The starting design is a helical minibinder modelled against an RNA polymerase sigma factor from Planctomycetota. Its third helix lies across the target's helices, while its fourth reaches the neighbouring loops. Every structure and outcome here is a computer prediction, not a laboratory measurement.

The target sequence is: MTQRLNDAQFVEKLTAVQLRLRSYAISLVRSPSDADDILQNASLTLWNKRGDYDATREFFPWACGIVLIEVHRHRRKYATDKLMFSGPLIDTLAAEYVEQSDELENRVKTLQKCVAKLDEKDRVLLKERYASGFKPKEMSRRRGCPITTLYSALSRIRGLLQRCVESTLAQEAHR

The starting binder is: MSEEEIEKLTADELREKIEDLLIKGYNEFVRKGDFGNLHFLYMFYFISKIIKNLDPESLREVYRFVENFAKYFKRKFR

Here is the predicted structure of the unmutated complex.
């Protein structure tokens, strides 16, 4: 049974997958700016071909197919560039990405949750270093502690986050 | 690494070098806290999963790609 979307429903579907489509394109081409150019062109094609989308099927794999056409067009334009993947490798990566996309998205969301679980001191340290842009030497001066103490704390936090992500994903896999 | 050096590496050596670059990139991303650009974490994880089954020629292509992104990240996140 074939189902069709109206324009508003299609826009909603397309908007919902924008982050995933960008990650898909970035994984297949030599630079983020090239990926954005590809997505701009692919968005026009997605809109023009919206009548071809069968709503009984998953939107993301269908949209990836259209993006992949633009990826191959881009690859042929830069075929001699050593940083561009060969056509067969692009096809392999594209298929694997679609296969793993839900797991990839879940892993990143899990990392966000794990950051939220850090105690306040560790979360503040992360925000100070990365969101506020203070370099470790500046942080050492402001906090009055040795720079090696800061590096050790950041390394410990990394380990906590890695373990938290792995543990959380393992618990979800038991469901 | 030069093209001649890349051509001489075995698949296992290529996987190790790719993994080293990915680990450094992941650790740098966590240290820098740029969680607004989560697209790159997707890419790191995705690549770490697929290199286990790639042939040597594909691994050389992936190595060049990851090495170039390491330079991009260094410039982007300074």
């Amino acid at each position: 049974m074939t189902q069709r979307l109206n324009d508003a429903q299609f826009v909603e579907k397309l908007t919902a997958v924008q982050l995933r489509l960008r990650s898909y394109a970035i994984s297949l081409v030599r630079s983020p700016s090239d990926a954005d150019d590809i997505l701009q062109n692919a968005s026009l094609t997605l809109w023009n071909k919206r009548g071809d989308y069968d709503a009984t099927r998953e939107f993301f794999p269908w949209a990836c197919g259209i993006v992949l056409i633009e990826v191959h067009r881009h690859r042929r334009k830069y075929a001699t560039d050593k940083l561009m993947f060969s056509g067969p490798l692009i096809d392999t990566l594209a298929a694997e990405y679609v296969e793993q996309s839900d797991e990839l998205e879940n892993r990143v969301k899990t990392l966000q949750k794990c950051v939220a679980k850090l105690d306040e001191k560790d979360r503040v340290l992360l925000k100070e270093r990365y969101a506020s842009g203070f370099k470790p030497k500046e942080m050492s001066r402001r906090r009055g502690c040795p720079i090696t103490t800061l590096y050790s704390a950041l390394s410990r936090i990394r380990g906590l986050l890695q373990r938290c992500v792995e543990s959380t994903l393992a618990q979800e896999a038991h469901r | 690494m030069s093209e001649e050096e890349i051509e001489k590496l075995t698949a296992d050596e290529l996987r190790e070098k790719i993994e080293d670059l990915l680990i450094k990139g992941y650790n740098e991303f966590v240290r820098k806290g740029d969680f607004g650009n989560l697209h790159f974490l997707y890419m790191f994880y995705f690549i770490s999963k697929i290199i286990k089954n790639l042939d040597p020629e594909s691994l050389r292509e992936v190595y060049r790609f990851v090495e170039n992104f390491a330079k991009y990240f260094k410039r982007k996140f300074r």

Each step mutates the parent sequence, meaning the best binder so far, and is compared with it.

Binder E61 lies against target F85 and L89 and hydrogen-bonds to S86, while binder R78 has no lasting contact. If we introduce E61Q and R78Q, does predicted binding go down? No, it goes up, and both mutations enter the parent sequence. Q61 keeps the packing and the bond to the backbone of target S86, and Q78 stays free. Each mutation removes a charge, but the contacts do not explain the gain.

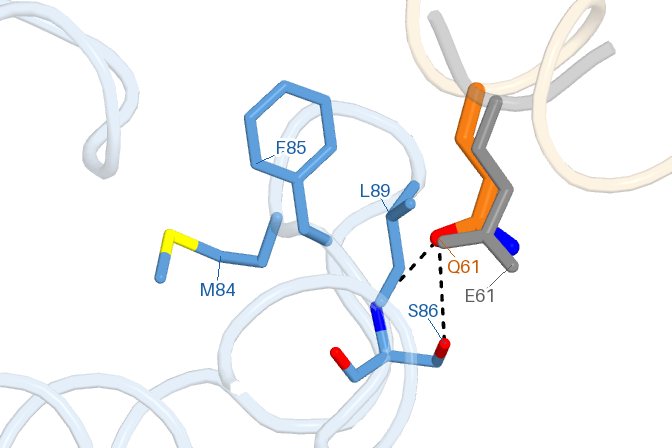
Binder E61Q beside target F85, S86 and L89, with the old side chain gray, the new one orange and target residues blue. Here and below, any dashes link polar atoms that lie close in one sampled model; the text counts only contacts that most of the models share.

Binder M43 touches target S27, and binder R64 sits near the like-charged target K82. Do M43P and R64A make a weaker predicted binder? Yes, weaker, so neither is kept. P43 meets target I26, A64 loses contact, and binder H39 lets go of target R22. Proline lacks a backbone NH and may disturb the middle of the third helix, outweighing any relief from repulsion.

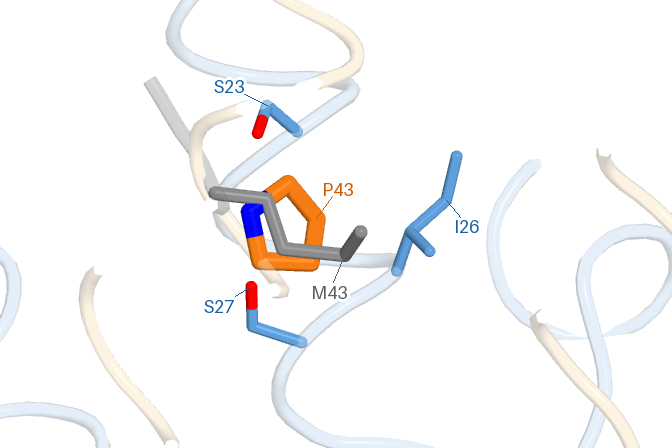
Binder M43P with target S23, I26 and S27.

Binder F46 nestles among target S27, L93, E96, Y97 and L104, whereas binder E3 only grazes target K82. What happens to predicted binding with E3L and F46M? It deteriorates sharply, and the parent sequence stands. L3 rests against target K82, but M46 no longer reaches target S27 or L104. A flexible methionine probably fills this site less well than a broad ring.

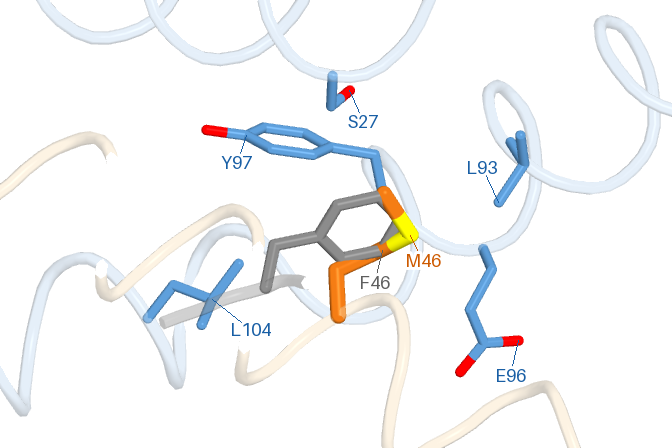
Binder F46M among target S27, L93, E96, Y97 and L104.

Binder N27 has no regular partner, and binder R31 touches target Y130. Binder F40 meets target I26 and P32, while binder F65 covers target S27, V29, R30 and F85. Would N27W, R31A, F40H and F65R set predicted binding back? No, they move it forward, and all are retained.

The binder settles differently, with H40 out of contact. W27 lies against target Y130, R158 and L161, and A31 fits beside target L126 and Y130. R65 hydrogen-bonds to the backbone of target I26 and V29, a natural role for arginine. The added buried surface and hydrogen bonds may both help, though their shares cannot be separated.

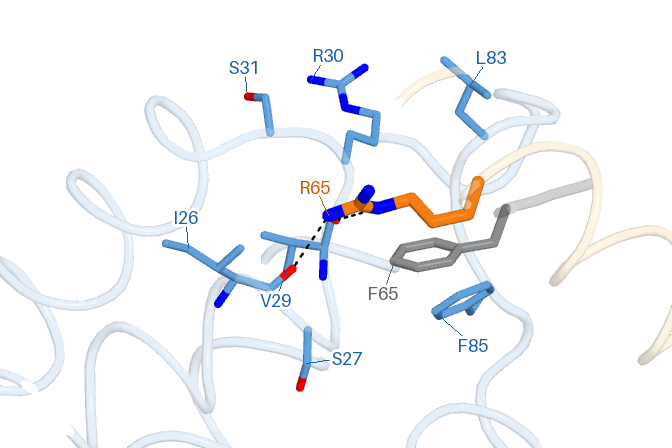
Binder F65R near target I26, V29, R30 and F85.

Besides W27 on its new patch, the binder now has F35 against target L111, Q112 and V115. If we introduce W27N and F35P, does predicted binding fall? Yes, steeply, and the pair is discarded. Neither new residue holds the target, and the binder shifts, pulling its Y26 and V30 off target L111. Losing both aromatic side chains probably loosens this end of the interface.

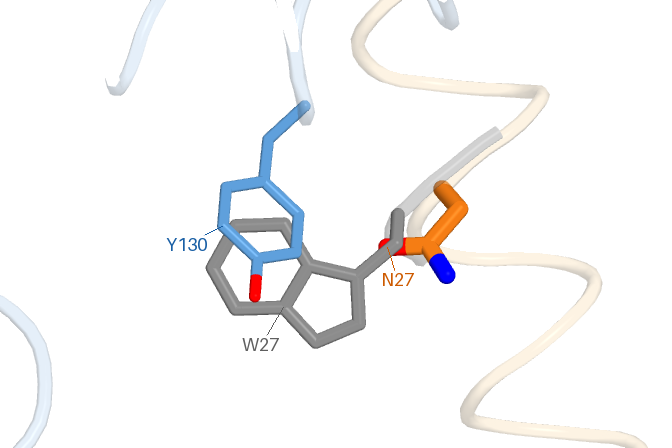
Binder W27N near target Y130, with the old binder laid onto the new pose.

Binder I50 touches target L93, binder N68 touches target L83, and binder N53 is unengaged. Do I50V, N53K and N68S weaken the modelled binding? No, they strengthen it and join the parent sequence. V50 meets target L93 and E96, S68 stays on target L83, and K53 forms a salt bridge with target E96. That charge pairing is a plausible contributor, though it is never tried alone.

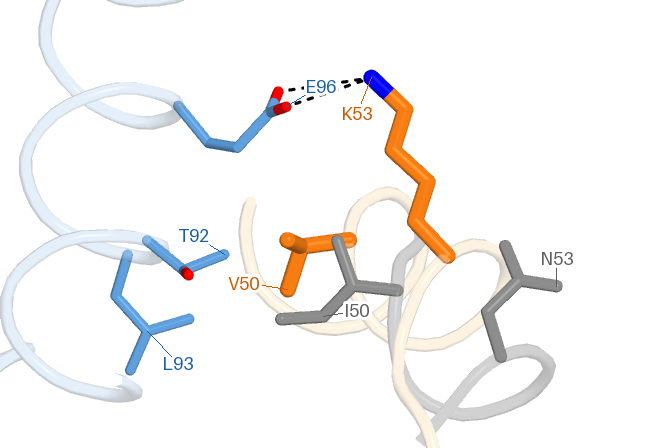
Binder I50V and N53K with target T92, L93 and E96.

Binder Y26 touches target L111, binder A31 sits by target L126 and Y130, and binder Y42 spans target S23, L104, E105 and V108. What becomes of binding with Y26I, A31D and Y42S? It is predicted to worsen, so all are dropped. The binder's I26 loses contact, and its S42 only skims the surface tyrosine covered. D31 gains a salt bridge with target R129, apparently too little to repay the lost packing.

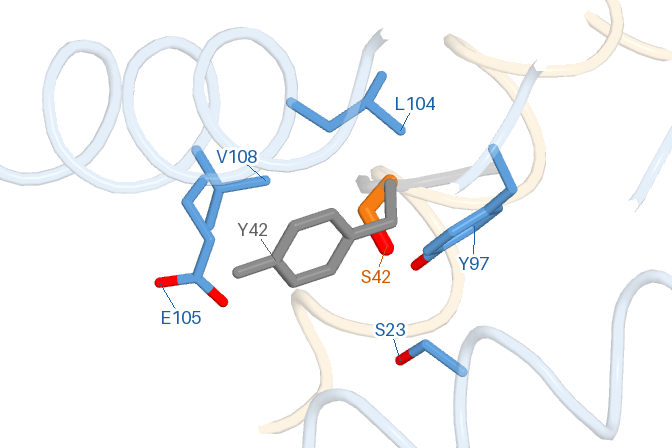
Binder Y42S with target S23, Y97, L104, E105 and V108.

Binder A31 remains beside target L126 and Y130, and binder L38 rests on target V108. Would A31V and L38W be a setback? Yes, predicted binding worsens, and the parent sequence is unchanged. V31 trades target Y130 for K127 and A131, while W38 adds target Q112. The extra bulk may fit poorly, but the contacts offer no clear cause.

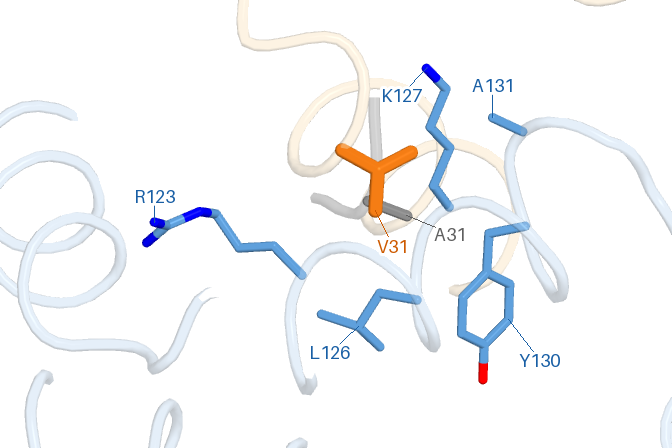
Binder A31V with target L126, K127, Y130 and A131.

Binder E28 leans on target Y130, and binder H39 on target I26. If we introduce E28I and H39P, does predicted binding decline? No, it rises, and both are carried forward. I28 hardly reaches the target, but P39 tucks against target L19, R22 and S23, with a backbone hydrogen bond to S23. Binder G36 also gains a backbone bond to target R22. Proline is often comfortable at the start of a helix, so here it may shape the preceding loop for a closer fit.

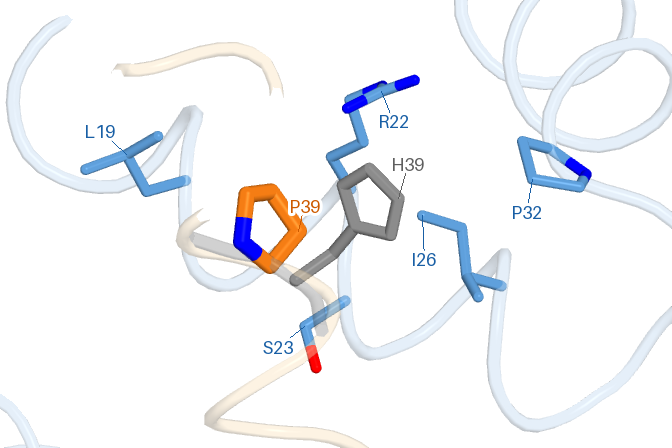
Binder H39P with target L19, R22, S23 and I26.

Binder W27 now meets target Y130, R158, L161 and Q162, with binder A31 against target L126, Y130 and A131. Binder H40 touches target I26 and P32, and binder V50 touches target L93 and E96. Do W27N, A31R, H40F and V50I make a weaker predicted binder? Yes, and these reversions are left behind. F40 and I50 keep the same partners, but N27 retains only target Y130, and R31 only target A131. The loss therefore probably comes from the second helix.

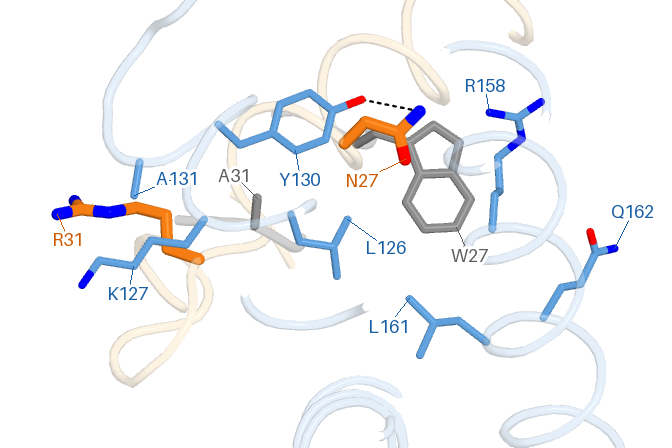
Binder W27N and A31R with target L126, Y130, A131, R158, L161 and Q162.

Binder K32 touches target A131, binder V62 touches target F85, and binder F46 fills its site around target L93, Y97 and L104. What happens with K32M, F46Y and V62L? Predicted binding deteriorates, so none is adopted. The binder repositions, with M32 still on target A131, L62 just brushing target F85, and Y46 holding only target Q100. The site may have no room for tyrosine's polar hydroxyl.

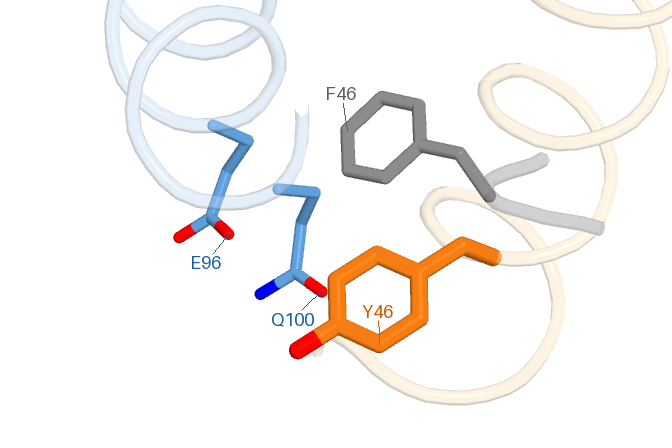
Binder F46Y near target E96 and Q100, with the old binder laid onto the new pose.

Binder G36 hydrogen-bonds through its backbone to target R22, and binder Q61 bonds to target S86. Would G36D and Q61Y be a move backward? Yes, modelled binding worsens, and the parent sequence stays. D36 loses contact, while Y61 lies against target F85 and L89 without bonding to S86. Either loss could matter, and the binder's loop may need glycine's freedom to bend.

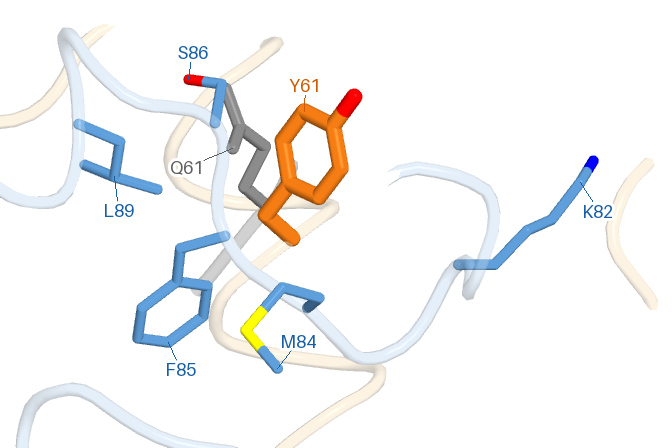
Binder Q61Y with target F85, S86 and L89.

Binder E3 skims target K82, and binder D20 has no partner on the target. If we introduce E3D and D20E, does predicted binding go down? No, it holds about steady, and the parent sequence is retained. D3 forms a salt bridge with target K82, E20 stays free, and binder Q61 loses its bond to the side chain of target S86. These small changes may cancel, or simply matter little.

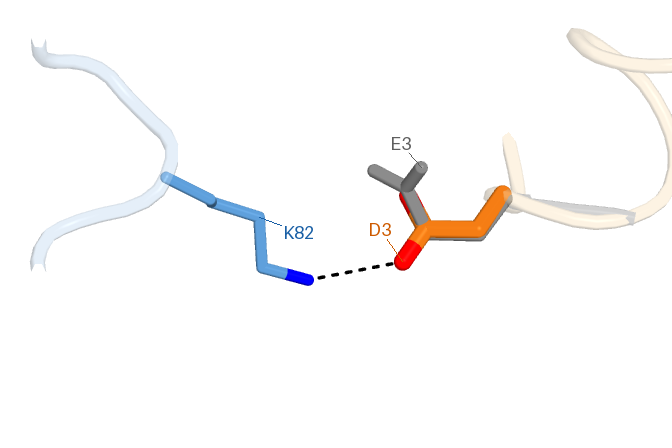
Binder E3D near target K82.

Binder F35 now rests on target L19, while binder M43 touches target I26 and S27 and makes a backbone bond to target S23. Do F35E and M43L weaken predicted binding? No, it is essentially unchanged, and neither is taken up. E35 only grazes target L19, and L43 keeps just target S27. In this arrangement, neither original side chain seems to carry much load.

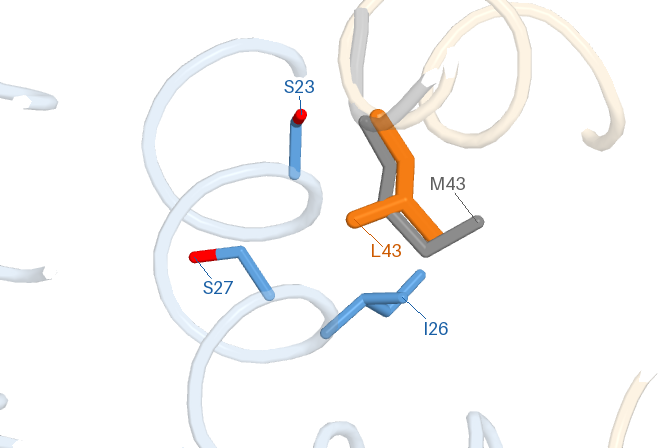
Binder M43L with target S23, I26 and S27.

Binder I23 and K24 make no lasting contact, while binder M43 still lies by target S23, I26 and S27. What happens to predicted binding with I23M, K24D and M43A? It stays roughly level, leaving the parent sequence in place. Binder M23 and D24 remain unengaged, and A43 keeps only the backbone bond to target S23. This suggests that the earlier proline, if it was at fault, acted through the helix rather than through lost packing.

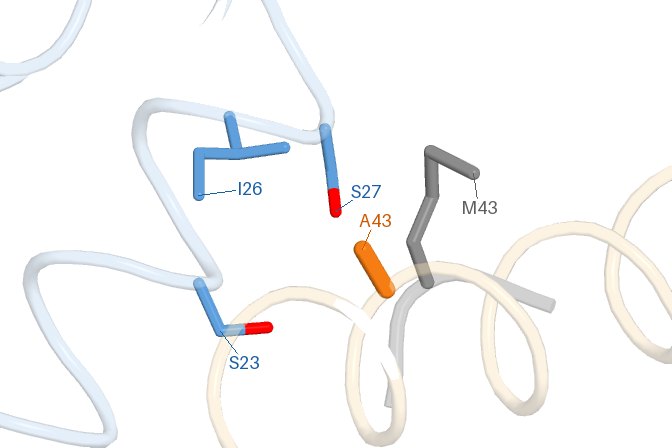
Binder M43A with target S23, I26 and S27.

Binder W27 covers the target patch around Y130 and L161, binder F46 occupies the site by target L93 and Y97, and binder Q61 bonds to target S86. Would W27Y, F46M and Q61H be a retreat? Yes, predicted binding is far worse, and all are rejected. Y27 misses target L161 and Q162, M46 misses target S27 and L93, and H61 loses the hydrogen bonds. Several anchors seem to loosen together, so none takes the blame alone.

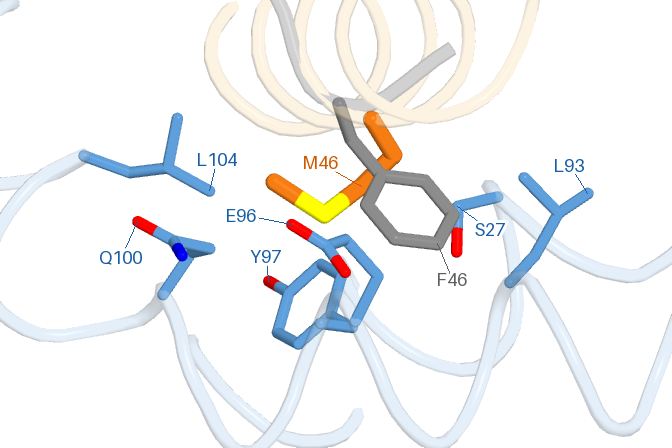
Binder F46M among target S27, L93, E96, Y97, Q100 and L104.

The best design is thus the parent sequence formed when E28I and H39P came in. It has a confidently modelled interface and is predicted to bind far better than the start.

Its sequence is: MSEEEIEKLTADELREKIEDLLIKGYWIFVAKGDFGNLPHLYMFYFISKVIKKLDPESLRQVYRRVESFAKYFKRKFQ

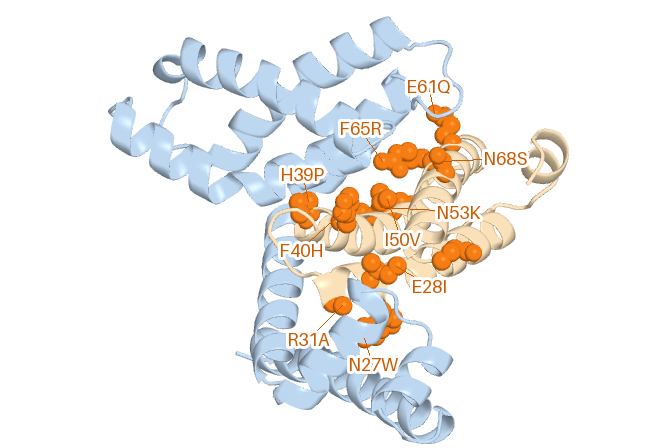
The whole final complex, with the target pale blue, the binder pale orange and side chains that differ from the start as orange spheres.

Since mutations always come in groups, the lessons are inferences. The predictions favor large aromatic anchors on the binder: F46 among target L93, Y97 and L104, W27 against target Y130, R158 and L161, and probably Y42 over target L104 and V108. Where the binder comes close, they favor compact residues, with A31 beside target Y130 and G36 and P39 by target R22.

Around these, the favored polar partners are binder K49 and K53 for the acidic target E103 and E96, binder Q61 for target S86, and binder R65 for the backbone of target I26, V29 and R30. Binder positions 35 and 43 appear tolerant, although proline at either accompanies a predicted loss.

The predictions argue against methionine or tyrosine at binder position 46, smaller residues at 27, bulkier or charged ones at 31, and rings at 61. Nor do they favor giving up close packing for a new salt bridge.